# Minibinder design against Armadillo repeat-containing X-linked protein 1

The target is Armadillo repeat-containing X-linked protein 1 from bears (Ursidae), possibly a single domain of it.

Target sequence: MGRTREAGCVAAGVVIGAGACYCVYRLTWGRDENFFALLFLGNYFTKIQIMKLIINFTENPAMTRELVSCKVPSELISLFNKEWDREILLNILTLFENINDNIKNEGLASSKKEFSRSSLFFLFKESGVCVKKIKALANHNDLVVKVKVLKVLTKL

Starting binder: SERRRRARELQRQAEEIERRLAELAEKYAEKAKKSGSNGAELMFAALKEFAELAAKLSEIIEQLNEVLS

All structures and binding effects here are predicted by computation, and none comes from an experiment.

## The surface from target Phe45 to Leu67

Trial 1 combines L21F, A25I and E49L, and is predicted to weaken binding greatly. In the starting binder, Leu21 rests on target Phe45, Ala25 grazes target Gln49 and Leu53, and Glu49 has no stable partner. The variant cannot be placed reliably on the target. Crowding along the first helix is possible, but no single substitution can be blamed.

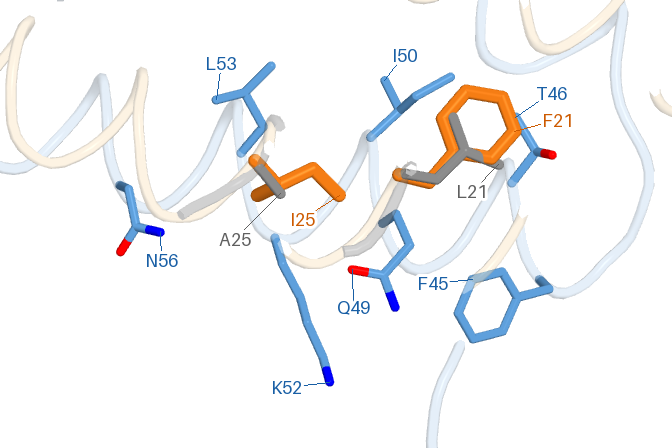
L21F and A25I overlaid on the earlier pose near target Phe45, Gln49 and Leu53, with old side chains gray, new ones orange and target residues blue. These views use one predicted model apiece and draw its polar contacts as dashes; a bond that most other predictions lack is treated as absent in the text.

Trial 2, M43L, underperforms badly in silico. Binder Met43 lies against target Phe57, Met63, Glu66 and Leu67, whereas leucine yields no dependable complex. Both are hydrophobic, so this largely nonpolar patch may need methionine's longer, flexible, unbranched shape.

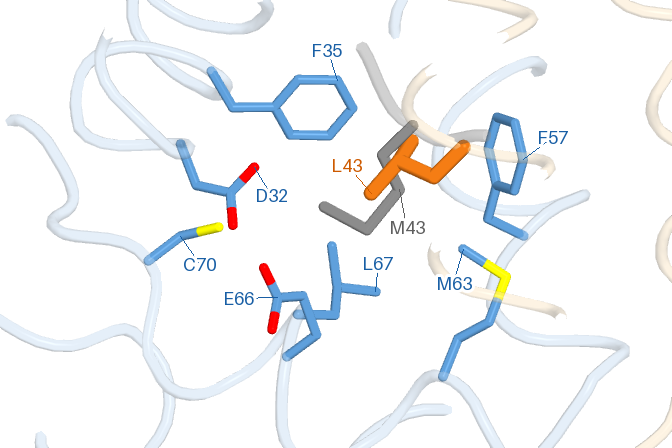
M43L among target Phe57, Met63, Glu66 and Leu67.

Trial 3 makes A25L, which is expected to hurt severely. The binder's alanine only brushes target Gln49 and Leu53, yet with leucine the binding mode becomes uncertain. A light contact need not mean there is room for a much longer side chain.

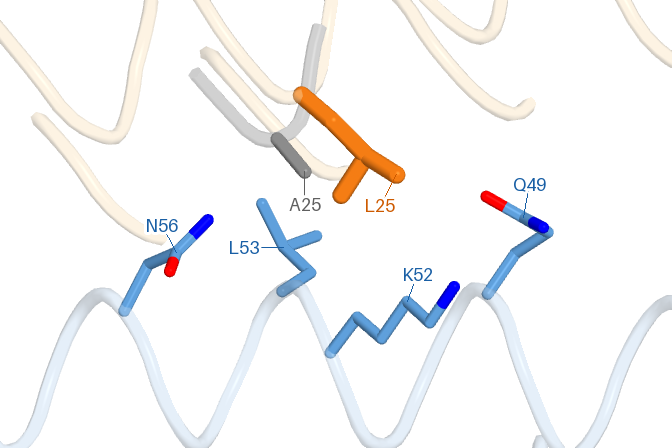
A25L beside target Gln49, Lys52, Leu53 and Asn56.

In trial 4, L21G, A32F and E62H are predicted to be very damaging. Binder Ala32 sits against target Phe57 and makes a backbone hydrogen bond to target Asn60, while binder Glu62 skims target Ile16. No trustworthy pose remains. Glycine removes the side chain that meets target Phe45, and phenylalanine may obstruct a close approach, but these effects are not separated.

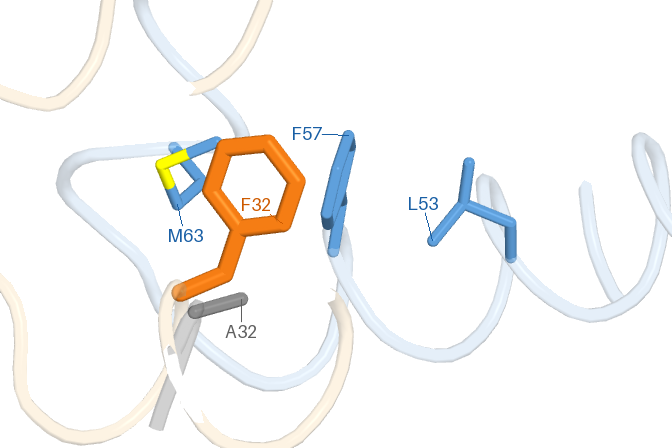
A32F overlaid on the earlier pose near target Leu53, Phe57 and Met63.

## Along the binder's second helix

Trial 5, S58G, underperforms the starting binder in silico. The serine has only marginal contact with target Leu41, which does little to explain why the variant lacks a clear pose. Glycine's tendency to destabilize helices may be responsible.

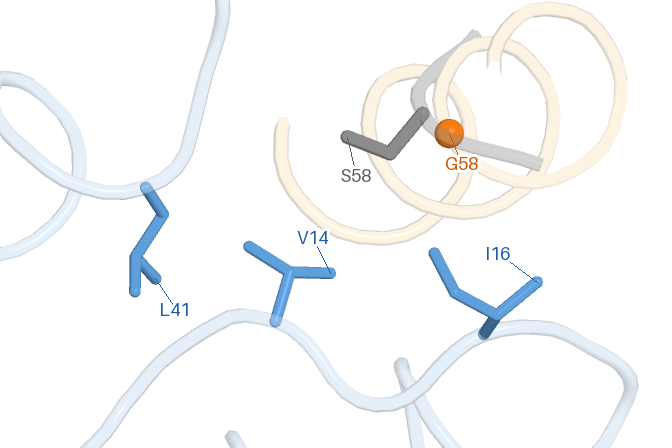
S58G overlaid on the earlier pose near target Val14, Ile16 and Leu41.

Trial 6 brings together A51V, E52R and E59D, with a large predicted weakening of binding. Beforehand, binder Ala51 grazes target Val24 and Leu38, binder Glu52 has no lasting contact, and binder Glu59 lies on target Gly17. The variant has no reliable placement, so the contacts cannot identify a cause.

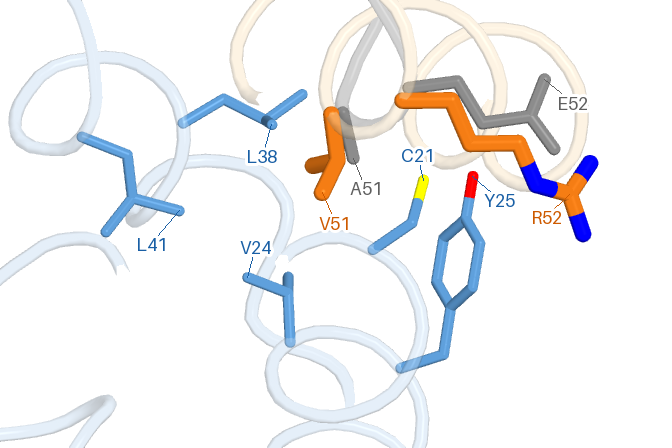
A51V and E52R overlaid on the earlier pose near target Val24, Tyr25 and Leu38.

A40M, in trial 7, is predicted to be highly damaging. Binder Ala40 just reaches target Glu66, and methionine leaves the complex poorly defined. There may be little space for a long side chain here.

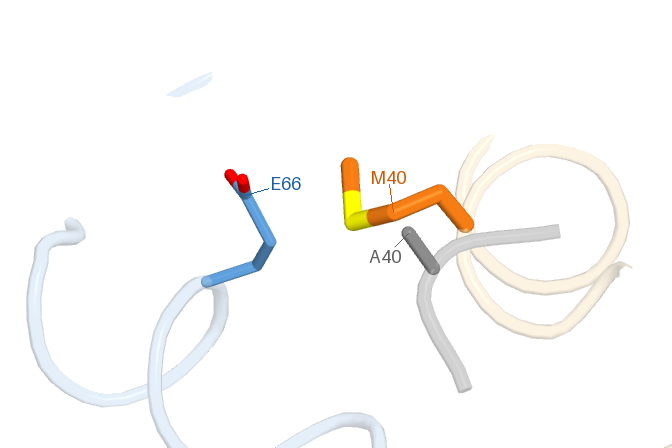
A40M next to target Glu66.

Trial 8 tests A51V alone, and it is expected to hurt. Alanine's faint contacts with target Val24 and Leu38 give way to an uncertain pose. Valine favors helices less than alanine does, and may gain too little contact to repay that cost.

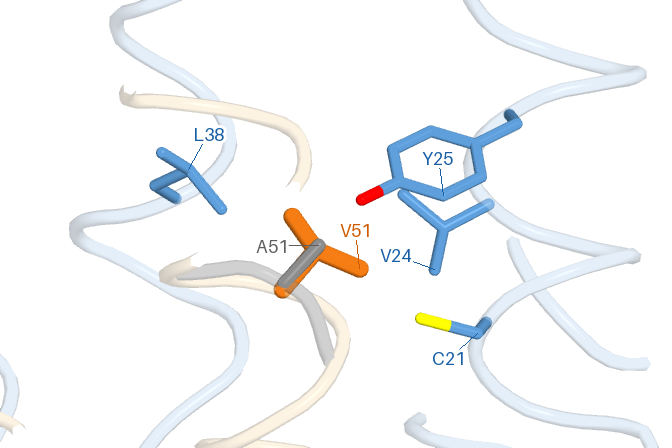
A51V overlaid on the earlier pose near target Val24 and Leu38.

Trial 9 tests A51I, which is predicted to strengthen binding. Where alanine hardly reaches the target, binder Ile51 nestles against target Leu27 and Leu38. Isoleucine branches next to the backbone just as valine does, so its extra carbon probably supplies the reach these hydrophobic residues require. A51I is carried forward in the working design.

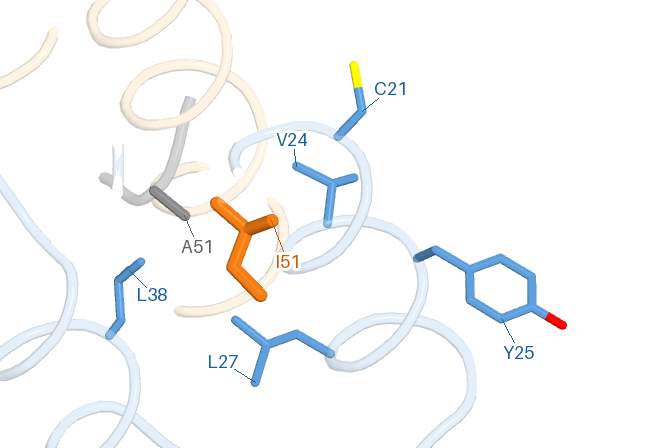
A51I beside target Val24, Leu27 and Leu38.

Trial 10, with E15G, F50A and I51L, underperforms the working design in silico. Binder Phe50 lies against target Phe35, Ile50 and Leu53, whereas alanine only skims target Leu38 and Ile50. Binder Leu51 keeps target Leu38 but trades Leu27 for Tyr22, and binder position 15 has no steady contact either way. The binder shifts and gains contacts with target Gln49 and Phe57. Losing the aromatic ring plausibly outweighs these, although F50A is not isolated.

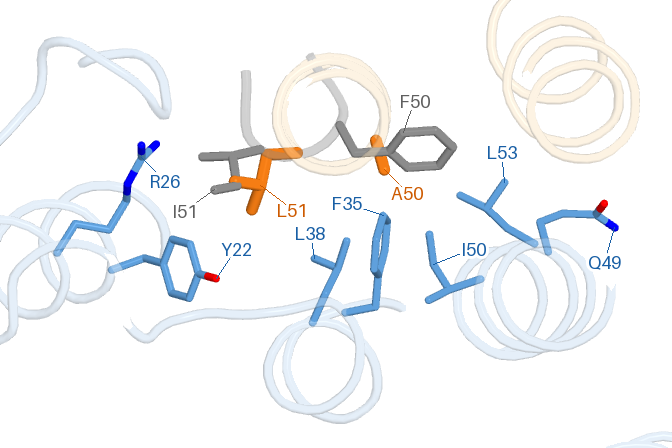
I51L and F50A near target Tyr22, Phe35, Leu38 and Ile50.

## The binder's first helix and the turn

Trial 11 introduces A25V, which is predicted to strengthen binding greatly. Alanine's glancing contacts become close packing against target Gln49, Lys52 and Leu53, with a backbone hydrogen bond to target Asn56. The pose also moves: binder Ala46 and Leu47 gain target Phe57, while binder Ala29 and Ala32 lose their packing on target Asn56 and Phe57, respectively. Compact valine seems to fill a space that leucine overfills, though leucine was tried before Ile51 was present. The working design takes up A25V.

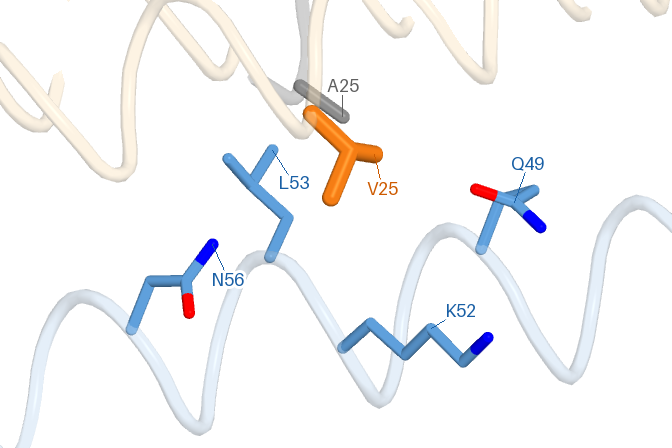
A25V beside target Gln49, Lys52, Leu53 and Asn56.

In trial 12, E18R, E59D and E62Q are predicted to be tolerated, with essentially no change. Binder Arg18 keeps glutamate's contact with target Phe45 but loses its hydrogen bond to target Asn43. Binder positions 59 and 62 give up faint contacts around target Ala18, while a shift returns binder Ala29 to target Asn56. These glutamates appear replaceable, but the working design stays as it is.

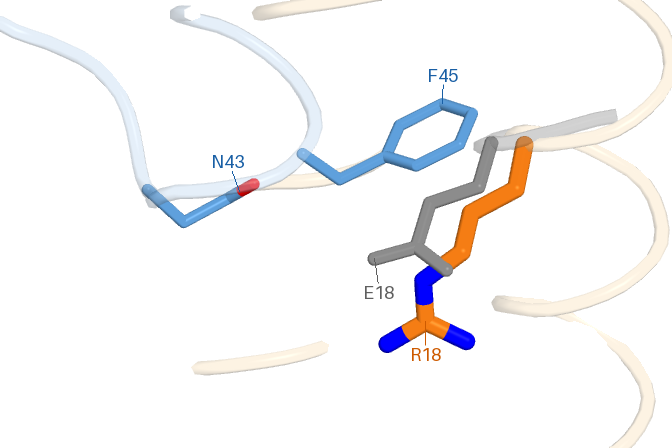
E18R near target Asn43 and Phe45.

Trial 13 combines A22I, A29T and G39A, and outperforms the working design in silico. Each turns a marginal contact into a firmer one. Binder Ile22 rests on target Phe45, binder Thr29 both touches and hydrogen-bonds to target Asn56, and binder Ala39 fits against target Ala62 and Met63. Threonine's hydroxyl suits an amide partner, and replacing glycine may also steady the second helix.

As the pose adjusts, binder Met43 gains target Phe35, while binder Val25 loses target Lys52 and its bond to Asn56. The credit belongs to the group, and all three substitutions are kept.

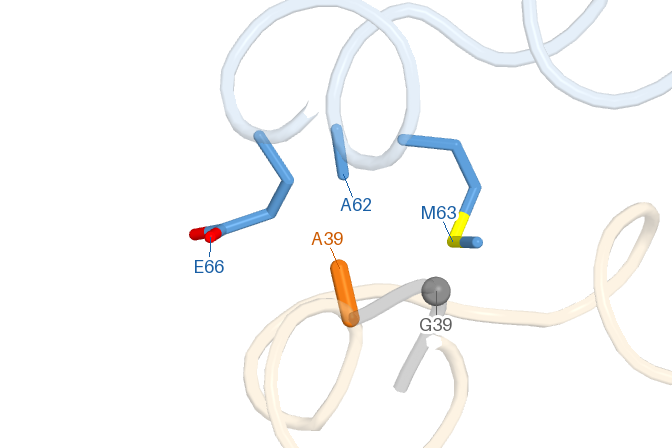
G39A beside target Ala62, Met63 and Glu66.

## Contacts across both helices

Trial 14 makes V25Y, S35Q and I51T, which are expected to hurt greatly. In the working design, Val25 meets target Gln49 and Leu53, and Ile51 meets target Cys23, Leu27 and Leu38. Ser35, in the binder's loop, touches target Met63 and forms a backbone hydrogen bond to target Asn60. The variant has no credible pose. Tyrosine may be too bulky and threonine too short and polar, consistent with earlier trials, but glutamine could also contribute.

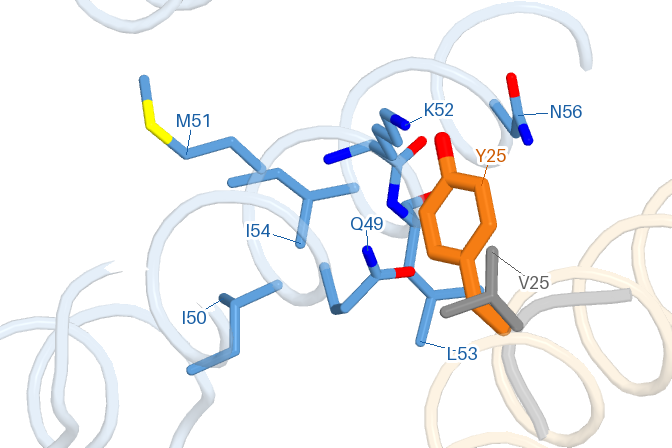
V25Y overlaid on the earlier pose near target Gln49, Lys52 and Leu53.

With Y28R, K33V and F44Q, trial 15 underperforms by a wide margin in silico. Binder Tyr28 leans on target Phe57, whereas arginine finds no stable partner. Binder Lys33 only brushes target Asn60, while valine contacts target Asn56, Glu59 and Asn60 and adds a backbone hydrogen bond. Binder position 44 has no steady contact in either form. The shifted binder also loses packing on target Ala62 and Met63, suggesting that the new contacts cannot replace the nonpolar ones lost.

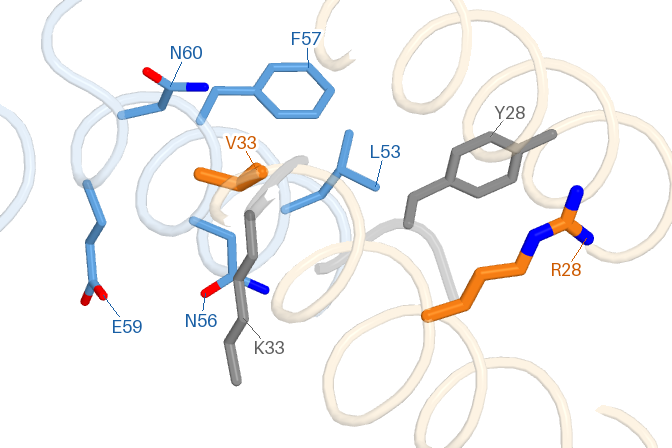
K33V and Y28R near target Asn56, Phe57, Glu59 and Asn60.

Trial 16 introduces A39Y, L47W and F50I, and predicted binding weakens sharply. Binder Ala39 sits close to target Ala62 and Met63, binder Leu47 lies along target Glu33, Asn34 and Phe35, and binder Phe50 meets target Phe35, Leu38, Gln49 and Ile50. No dependable arrangement emerges afterward. Adding two large rings while removing another probably spoils the match between the surfaces.

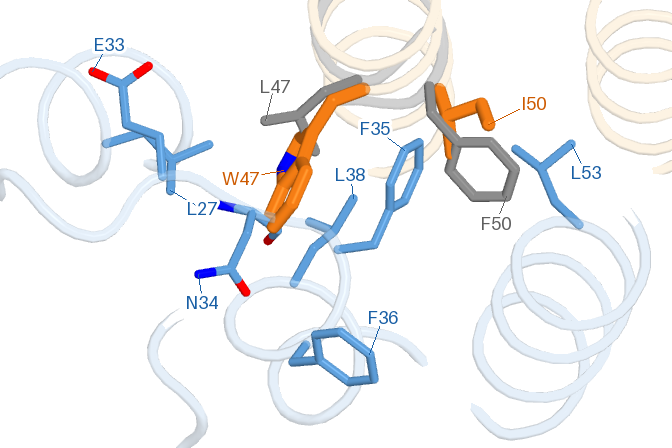
L47W and F50I overlaid on the earlier pose near target Glu33, Phe35 and Leu38.

## The edge near target Asn43 and Phe45

In trial 17, E18R, L21A and E59Y are predicted to be severely damaging. Binder Glu18 and Leu21 both contact target Phe45, and binder Glu59 grazes target Gly19. The variant's placement is unresolved. Since E18R is tolerated in the combination of trial 12, the shortened side chain at 21 or the bulky one at 59 is the likelier cause.

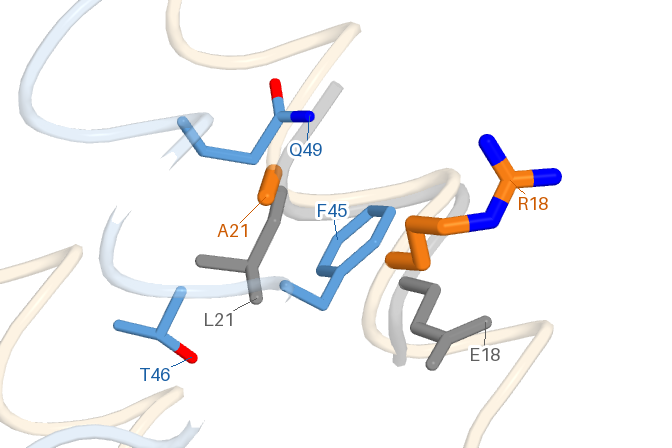
L21A and E18R overlaid on the earlier pose near target Phe45, Thr46 and Gln49.

Trial 18, L57H, is predicted to be neutral. The binder's leucine skims target Asn43, Phe45 and Thr46, while histidine hydrogen-bonds to Asn43 and lies against Phe45. The cost of taking a polar ring out of water may offset these gains. The substitution is not kept.

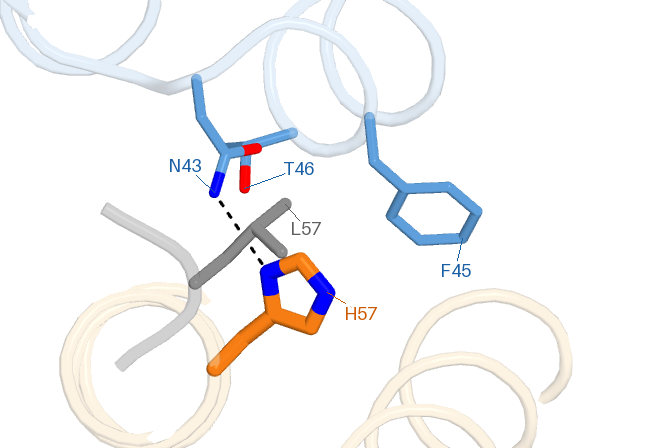
L57H beside target Asn43, Phe45 and Thr46.

Trial 19, S58E, performs about as well as the working design in silico. Binder Ser58 has no persistent contact, whereas glutamate hydrogen-bonds to the backbone of target Asn43. That bond may merely replace one to water, and the working design is unchanged.

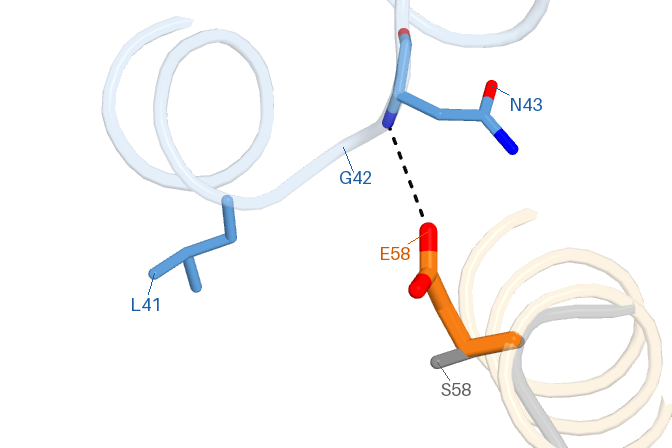
S58E near target Leu41, Gly42 and Asn43, with the old binder overlaid on the new pose.

## The interface as a whole

The best design comes from trial 13. It carries A22I, A25V, A29T, G39A and A51I, far outperforms the starting binder in silico, and has a confidently predicted interface.

Final binder: SERRRRARELQRQAEEIERRLIELVEKYTEKAKKSGSNAAELMFAALKEFIELAAKLSEIIEQLNEVLS

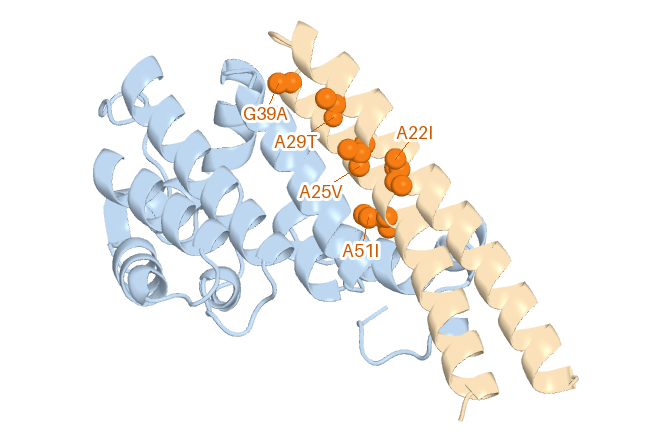
The final complex, with the target pale blue, the binder pale orange and side chains that differ from the start as orange spheres.

The predictions favor a closely fitted, mostly hydrophobic face across both binder helices. On the second helix, they favor flexible Met43 against target Phe35, Phe57, Met63 and Leu67, and the reach of Ile51 toward target Leu27 and Leu38. Binder Leu47 and aromatic Phe50 cover the area around target Phe35, although they are varied only in combinations.

On the first helix, the clearest predicted preference is for compact Val25 against target Gln49 and Leu53. Grouped substitutions also support aliphatic Leu21 and Ile22 on target Phe45, aromatic Tyr28 on target Phe57, and a small hydrogen-bonding residue, Thr29, at target Asn56. Around the turn, small side chains at binder positions 32, 35, 39 and 40 appear to suit the approach to target Asn60 through Glu66.

The predictions disfavor leucine at binder position 43, valine at 51, glycine at 58, and long side chains at 25 or 40. Added hydrogen bonds to target Asn43 bring no predicted benefit. What they favor most is carefully sized growth at lightly touching positions, where a single carbon can separate an expected gain from a loss.